The starting design was a nanobody against a fimbrial protein from Enterobacterales.

Target sequence: ALPSAGSTAAATKFTIKLINCPTTVTAASVKFDAESYLGDDSVIKLKQETGVATGVGIQITDDVNTIIPLFTASKTYPLKNGVENSLDFRARYIAKSDTVTTGPANGTAKFTINYN

Starting nanobody: QVQLQESGGGLVQAGGSLRLSCAASGRTFSTLGMGWFRQAPGKEREFVATISWSGDSTYYTDSVKGRFTISRDNAKNTVYLQMNSLKPDDTAVYYCAASGYLVFGKPSAEDYDYWGQGTQVTVSS

Predicted starting complex, target first:
């Protein structure tokens, strides 16, 4: 349940695994791109479908719960040569209105890997 | 560019099993999510199962939970769908799909960029 604007729920871990990394790089960051919720680049707008939940969106954080705004690179993650590297993130729902309706709450994002 | 090729479809009696395979070709610097969809005659294409690149996360539509298992062999770049306890309602063309998106919540066909040509599964009573 999301009783008021600003409350969050259902944080779920996800991982982006980097394979075949260029041998000359030591760090990476990730940029997520999606449609923002009413101009708030910290919140992904839900997929518009019949009965969709209103007043709520999806928010991405890094592994220490720092919000990663859309169109903005995450913190850098160090990379180890010669091994697969795992970059951990979290996704959660966030209320953007004091009135949230129930329904499907689905979304998508593209991601881009930036190597340093 | 990713290309997907399904195999393993066929005719099977109710209660039987089939294993579908989907071979992916192409190169990517990042991981693709993979899934299976199906389409019965006169119906919309519906979600069946998805698996993350790592195999850590799977998701199934309710009607196949406990009967179907999606799995992945990254060395062969192949995704499998083990279908047990088949029912006539499972009759459909089964499509393999791959996405360049992170998908939150229930997958739909529009979330997937790459599609195979499909393999027919027919379950007789």
């Amino acid at each position: 349940a999301l009783p008021s604007a600003g409350s969050t729920a259902a944080a779920t871990k996800f991982t982006i695994k980097l394979i075949n990394c260029p041998t000359t790089v030591t760090a990476a960051s990730v940029k997520f791109d999606a449609e923002s919720y009413l101009g708030d680049d910290s919140v992904i707008k839900l997929k518009q479908e019949t009965g969709v939940a209103t007043g709520v969106g999806i928010q991405i954080t890094d592994d220490v719960n720092t919000i990663i705004p859309l169109f903005t690179a995450s913190k850098t993650y160090p990379l180890k040569n010669g091994v697969e590297n795992s970059l951990d993130f979290r996704a959660r729902y966030i209320a953007k209105s004091d009135t949230v309706t129930t329904g499907p709450a689905n979304g998508t994002a593209k991601f881009t890997i930036n190597y340093n | 560019q990713v290309q997907l090729q399904e195999s393993g479809g066929g005719l099977v009696q109710a209660g039987g099993s089939l294993r579908l395979s989907c071979a992916a070709s192409g190169r990517t610097f990042s991981t693709l999510g993979m899934g299976w969809f199906r389409q019965a005659p006169g119906k919309e294409r519906e979600f069946v199962a998805t698996i993350s690149w790592s195999g850590d996360s799977t998701y199934y539509t309710d009607s196949v939970k406990g009967r179907f298992t999606i799995s992945r062999d990254n060395a062969k770049n192949t995704v499998y769908l083990q279908m047990n306890s088949l029912k006539p309602d499972d009759t459909a063309v089964y499509y393999c799909a791959a996405s360049g998106y992170l998908v939150f919540g229930k997958p739909s066909a529009e979330d997937y960029d790459y599609w195979g040509q499909g393999t027919q599964v027919t379950v007789s009573s």

Numbering is sequential along each chain and follows no antibody scheme. All structures and effects described here were predicted, and none was measured.

The binder's CDR3 lay along a target strand, with backbone hydrogen bonds from Leu102 to target Ala109 and from Phe104 to target Gly107. Their side chains reached into a hydrophobic patch that included target Phe14, Phe32, Ile58 and Ile60. Binder Tyr101 rested on target Thr108, Ala109 and Lys110, while binder Ser108 and Asp111 engaged target Lys47. CDR1 met the target at Asn20, Pro22 and Phe111, and CDR2 at Lys17 and Ile19.

## Round 1: positions 102 and 104

Together, p.Leu102Met and p.Phe104Ser in CDR3 were predicted to be strongly deleterious, so the start remained the incumbent. Leu102 had packed against target Phe14, Phe32 and Phe111, and Phe104 against a pocket including target Ile58, Ile60 and Ala91. The variant could not be placed reliably. A small, polar serine would probably leave that pocket unfilled, but the effects of the edits were not separated.

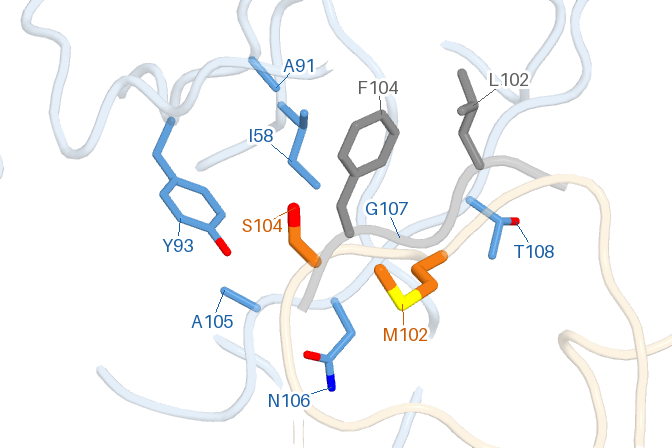
The p.Phe104Ser and p.Leu102Met variant is laid onto the earlier pose near target Ile58, Ala91 and Gly107, with old side chains gray, new ones orange and target residues blue. Dashes in these pictures mark polar contacts in a single prediction; the description keeps to bonds found in a majority of the models.

## Round 2: position 103

The CDR3 edit p.Val103Leu was expected to enhance affinity and was carried forward. Valine had only grazed target Gly107 and Thr108, whereas the longer leucine packed against Thr108. Binder Gly26 and Thr28 also gained hydrogen bonds to target Asn20, while binder Ser54, Leu102 and Phe104 lost some packing. Leucine's reach plausibly helped, though these wider changes may have contributed.

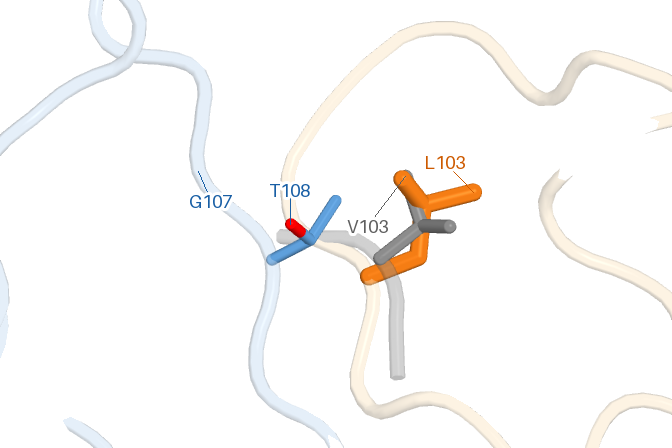
The p.Val103Leu edit is shown beside target Gly107 and Thr108.

## Round 3: positions 53 and 99

Combining p.Trp53Arg in CDR2 with p.Ser99Asp in CDR3 was expected to reduce affinity sharply, and both were dropped. Trp53 had leaned on target Lys17, and Ser99 had brushed target Phe111. No dependable pose emerged. Arginine might be repelled by the lysine, and aspartate might be costly to bury near an aromatic ring, but neither could be blamed alone.

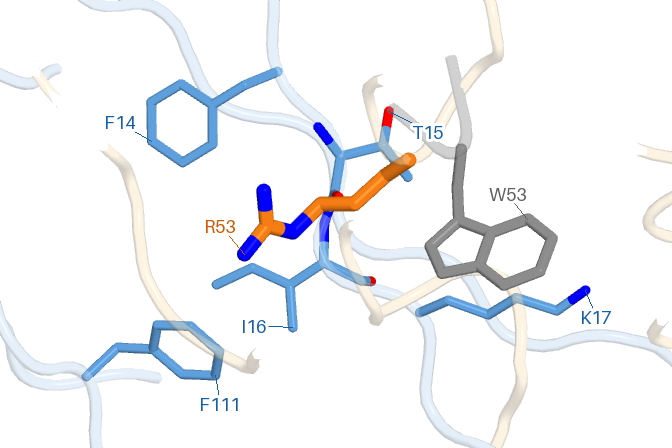
The p.Trp53Arg edit is overlaid on the earlier pose near target Thr15, Lys17 and Phe111.

## Round 4: position 27

In CDR1, p.Arg27Tyr was predicted to be deleterious and was discarded. Arginine had made marginal contact with target Ile19 and Asn20, and tyrosine found no lasting partner. The hydrogen bonds from binder Gly26 and Thr28 to target Asn20 disappeared, a loss that may have outweighed added packing in CDR3.

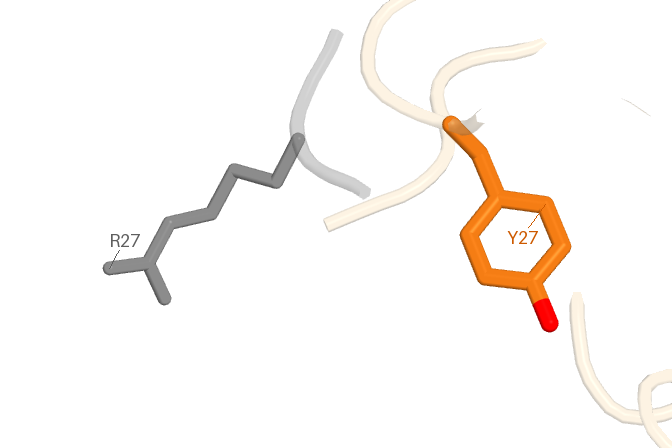
The p.Arg27Tyr edit is shown with the old binder laid onto the new pose and no target residue close enough to draw.

## Round 5: position 104

The edit p.Phe104Tyr was expected to reduce affinity greatly, leaving the incumbent in place. Phenylalanine had sat against target Ile58, Ala91 and Gly107; with tyrosine, the binder had no convincing placement. Tyrosine adds only a hydroxyl, which suggested that the pocket lacked either room or a polar partner for it.

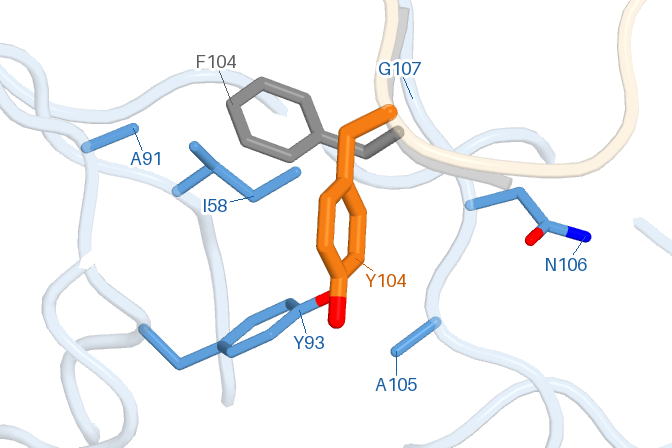
The p.Phe104Tyr variant is laid onto the earlier pose among target Ile58, Ala91 and Tyr93.

## Round 6: position 104

At the same site, p.Phe104Asn was predicted to be highly deleterious and was rejected. Again the pose was unresolved. A short, polar amide would presumably be a poor substitute for the ring against target Ile58 and Ala91.

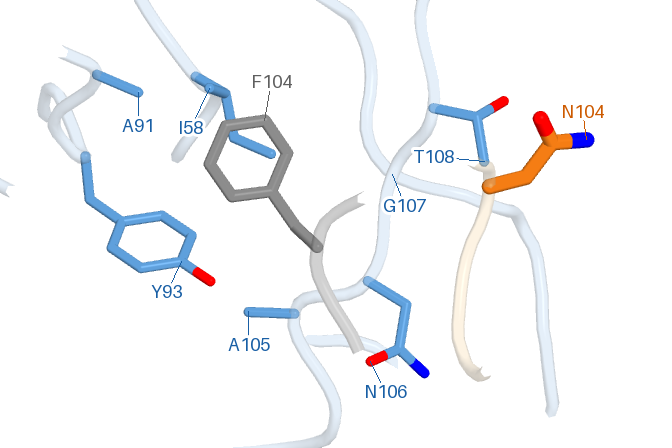
The p.Phe104Asn variant is superimposed on the earlier pose near target Ile58, Ala91 and Gly107.

## Round 7: position 53

The CDR2 edit p.Trp53Gln was predicted to be beneficial and joined Leu103 in the incumbent. Tryptophan had rested on target Lys17, whereas glutamine met target Phe111 in a shifted pose. The CDR1 hydrogen bonds to target Asn20 were lost. In exchange, binder Ser30 hydrogen-bonded to the backbone of target Lys17, and binder Thr31 and Ser54 packed against target Phe111 and Thr15, respectively. The slimmer side chain may have let both loops settle more favorably.

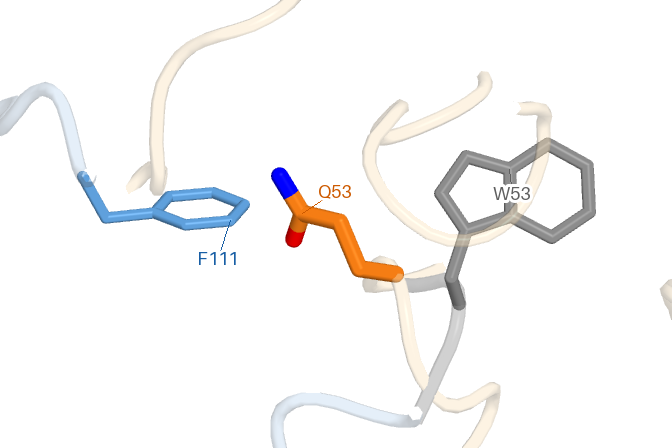
The p.Trp53Gln edit appears beside target Phe111, with the old binder laid onto the new pose.

## Round 8: position 106

In CDR3, p.Lys106Arg was predicted to be neutral and was not adopted. Either residue hydrogen-bonded to target Asn106 through its own backbone, which probably explained why the side chain mattered little. Binder Ser30 lost its bond to target Lys17 without evident cost.

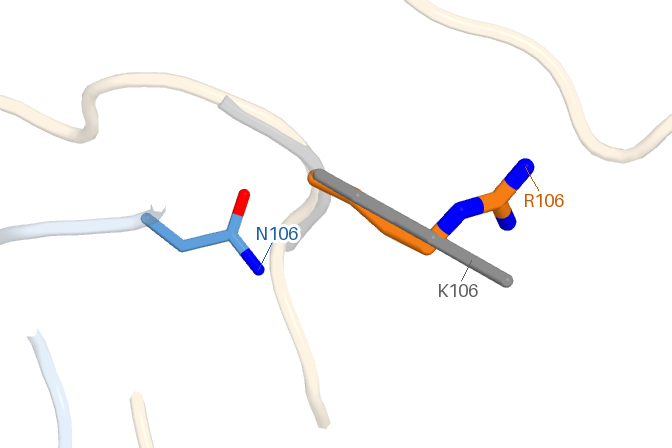
The p.Lys106Arg edit is shown next to target Asn106.

## Round 9: position 57

With p.Ser57Asn in CDR2, affinity was expected to be enhanced, and the variant became the incumbent. Serine had made no persistent contact, while asparagine hydrogen-bonded to the backbone of target Lys13. Its longer side chain apparently spanned a gap to that strand.

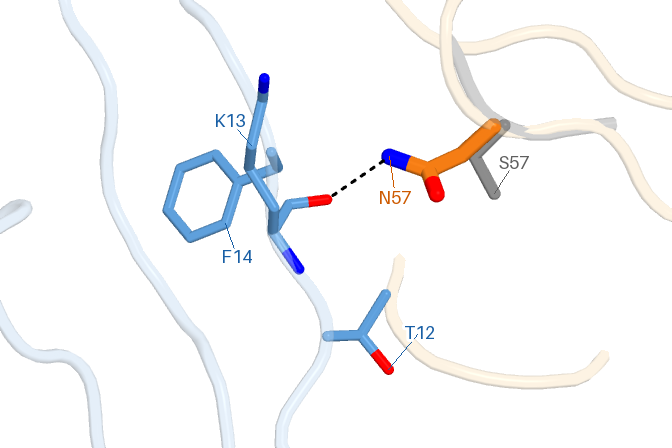
The p.Ser57Asn edit is shown alongside target Thr12, Lys13 and Phe14.

## Round 10: position 104

The edit p.Phe104Glu was predicted to be severely deleterious and was dropped. The incumbent's ring had nestled among target Phe14, Ile58, Ile60 and Ala91, and the variant yielded no trustworthy pose. Burying a carboxylate among such nonpolar residues would likely strip it of water with little in return.

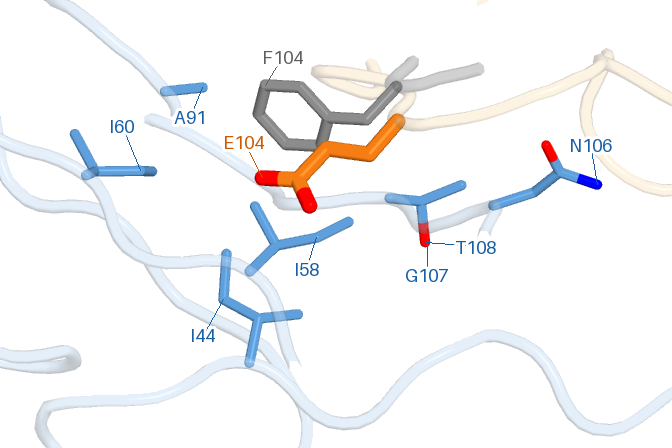
The p.Phe104Glu variant is laid onto the earlier pose near target Ile44, Ile58, Ile60 and Ala91.

## Round 11: position 108

Later in CDR3, p.Ser108Arg was expected to reduce affinity, so serine stayed. Its hydrogen bond to target Lys47 gave way to a salt bridge from arginine to target Glu49, and binder Glu110 paired with target Lys47. The new ion pairs may not have repaid the cost of desolvating and ordering long, charged side chains.

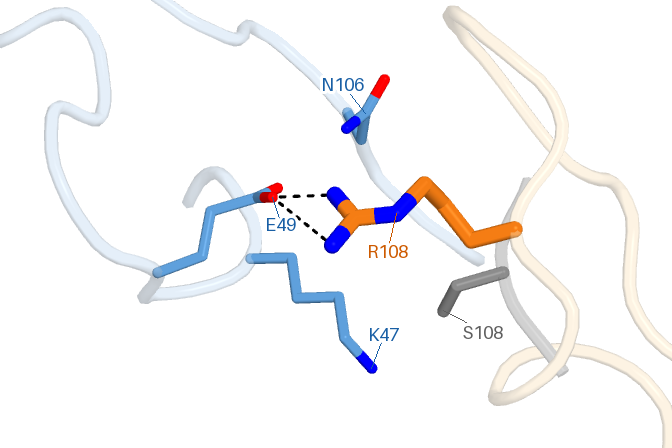
The p.Ser108Arg edit is shown with target Lys47, Glu49 and Asn106.

## Round 12: position 107

The neighboring edit p.Pro107Thr was predicted to be deleterious and was set aside. Both residues only skimmed target Lys47, so the contacts did not explain the result. Proline may have helped hold CDR3 in shape.

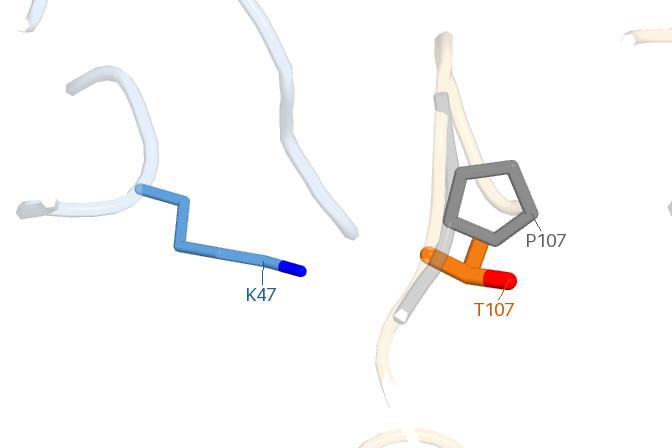
The p.Pro107Thr edit appears near target Lys47.

## Round 13: positions 101 and 106

The CDR3 pair p.Tyr101Ser and p.Lys106Arg was expected to enhance affinity, and both entered the incumbent. Tyrosine had covered target Thr108, Ala109 and Lys110, whereas serine scarcely reached the latter two. Position 106 kept its backbone bond to target Asn106. Round 8 pointed to serine as the cause, though reduced packing did not explain a gain. Removing the ring might have eased the loop's fit against the strand.

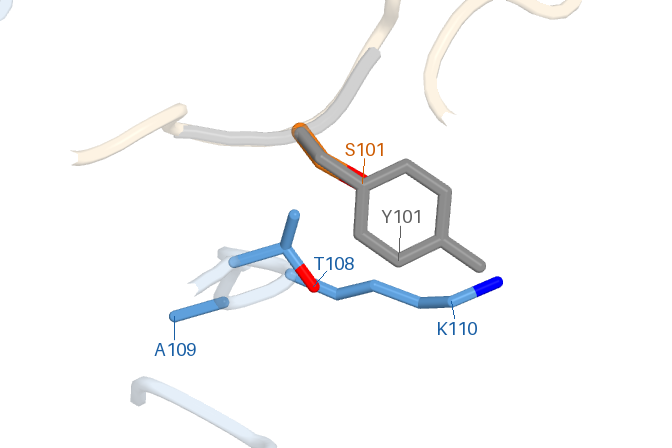
The p.Tyr101Ser edit is shown against target Thr108, Ala109 and Lys110.

## Round 14: position 106

The reversion p.Arg106Lys was expected to leave affinity essentially unchanged, and arginine was retained. The backbone bond to target Asn106 persisted. Because this variant carried Ser101 without Arg106, it tied the previous gain to p.Tyr101Ser.

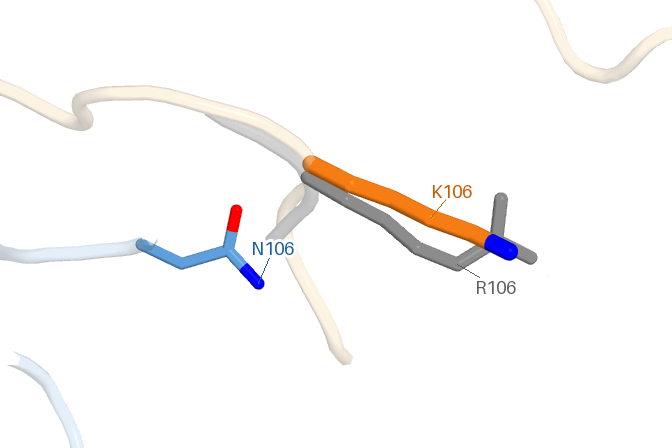
The p.Arg106Lys edit is shown beside target Asn106.

## Round 15: position 57

Restoring serine with p.Asn57Ser was predicted to be deleterious, so asparagine remained. The hydrogen bond to the backbone of target Lys13 vanished, as did the one between binder Asp56 and target Thr15. This agreed with round 9 and suggested that asparagine also steadied its neighbor.

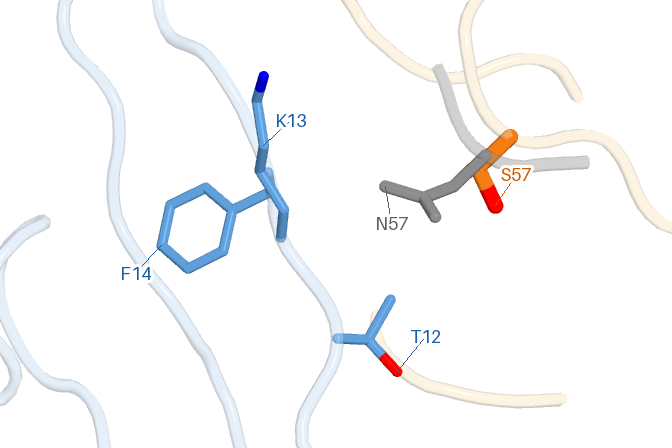
The p.Asn57Ser edit appears alongside target Thr12, Lys13 and Phe14.

## Round 16: position 31

The CDR1 edit p.Thr31Trp was predicted to be neutral, and the incumbent stood. Threonine had lightly touched target Phe111. Tryptophan packed against target Leu18, Phe111 and Ile113 and hydrogen-bonded to the backbone of target Lys17. The contacts did not reveal why this broader footprint brought no advantage.

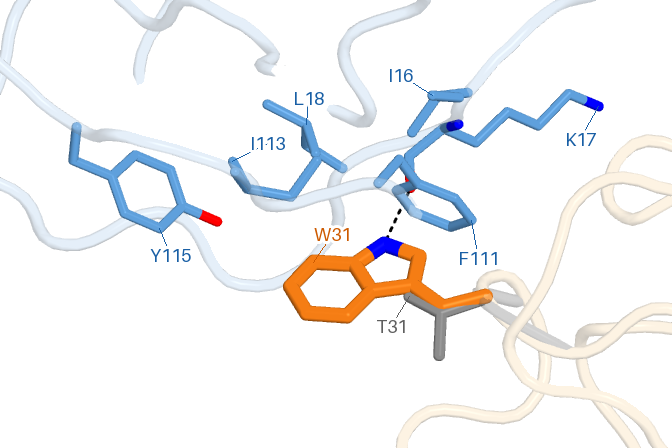
The p.Thr31Trp edit is shown among target Lys17, Leu18, Phe111 and Ile113.

## The final design

The best design came from round 13 and carried p.Trp53Gln, p.Ser57Asn, p.Tyr101Ser, p.Val103Leu and p.Lys106Arg. Together these were expected to enhance affinity greatly over the start, and the interface was modelled with confidence.

Final nanobody: QVQLQESGGGLVQAGGSLRLSCAASGRTFSTLGMGWFRQAPGKEREFVATISQSGDNTYYTDSVKGRFTISRDNAKNTVYLQMNSLKPDDTAVYYCAASGSLLFGRPSAEDYDYWGQGTQVTVSS

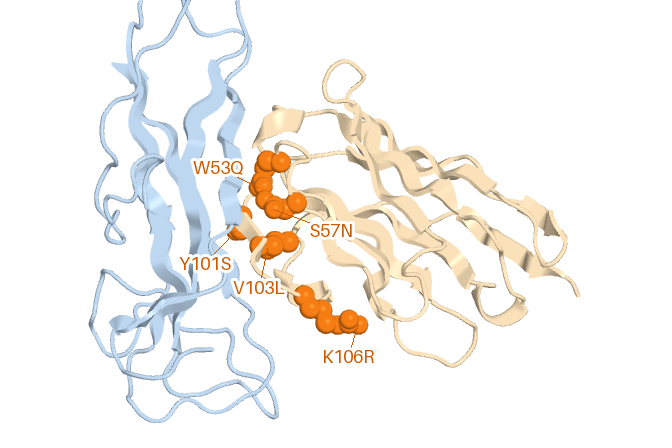
The whole final complex is shown with the target pale blue, the binder pale orange and the side chains that differ from the start as orange spheres.

## What this target wants

The predictions favored a CDR3 paired by its backbone with target Gly107 and Ala109, presenting hydrophobic side chains at binder positions 102 and 104. Phe104 was the clearest requirement, while Leu102 was never changed alone. Leucine suited position 103, against target Thr108, and a small serine was preferred to tyrosine at 101. Lysine and arginine served equally at 106. Proline was favored at 107, and binder Ser108 and the unedited Asp111 held target Lys47.

In CDR2, the predictions favored neutral amides: Gln53 against target Phe111 and Asn57 reaching the backbone of target Lys13. They argued most strongly against polar or charged groups at binder position 104, even tyrosine's hydroxyl, and against combining Arg53 with Asp99. Binder Tyr27, Thr107 and Arg108 were also disfavored, and extra salt bridges or aromatic packing did not by themselves raise predicted affinity.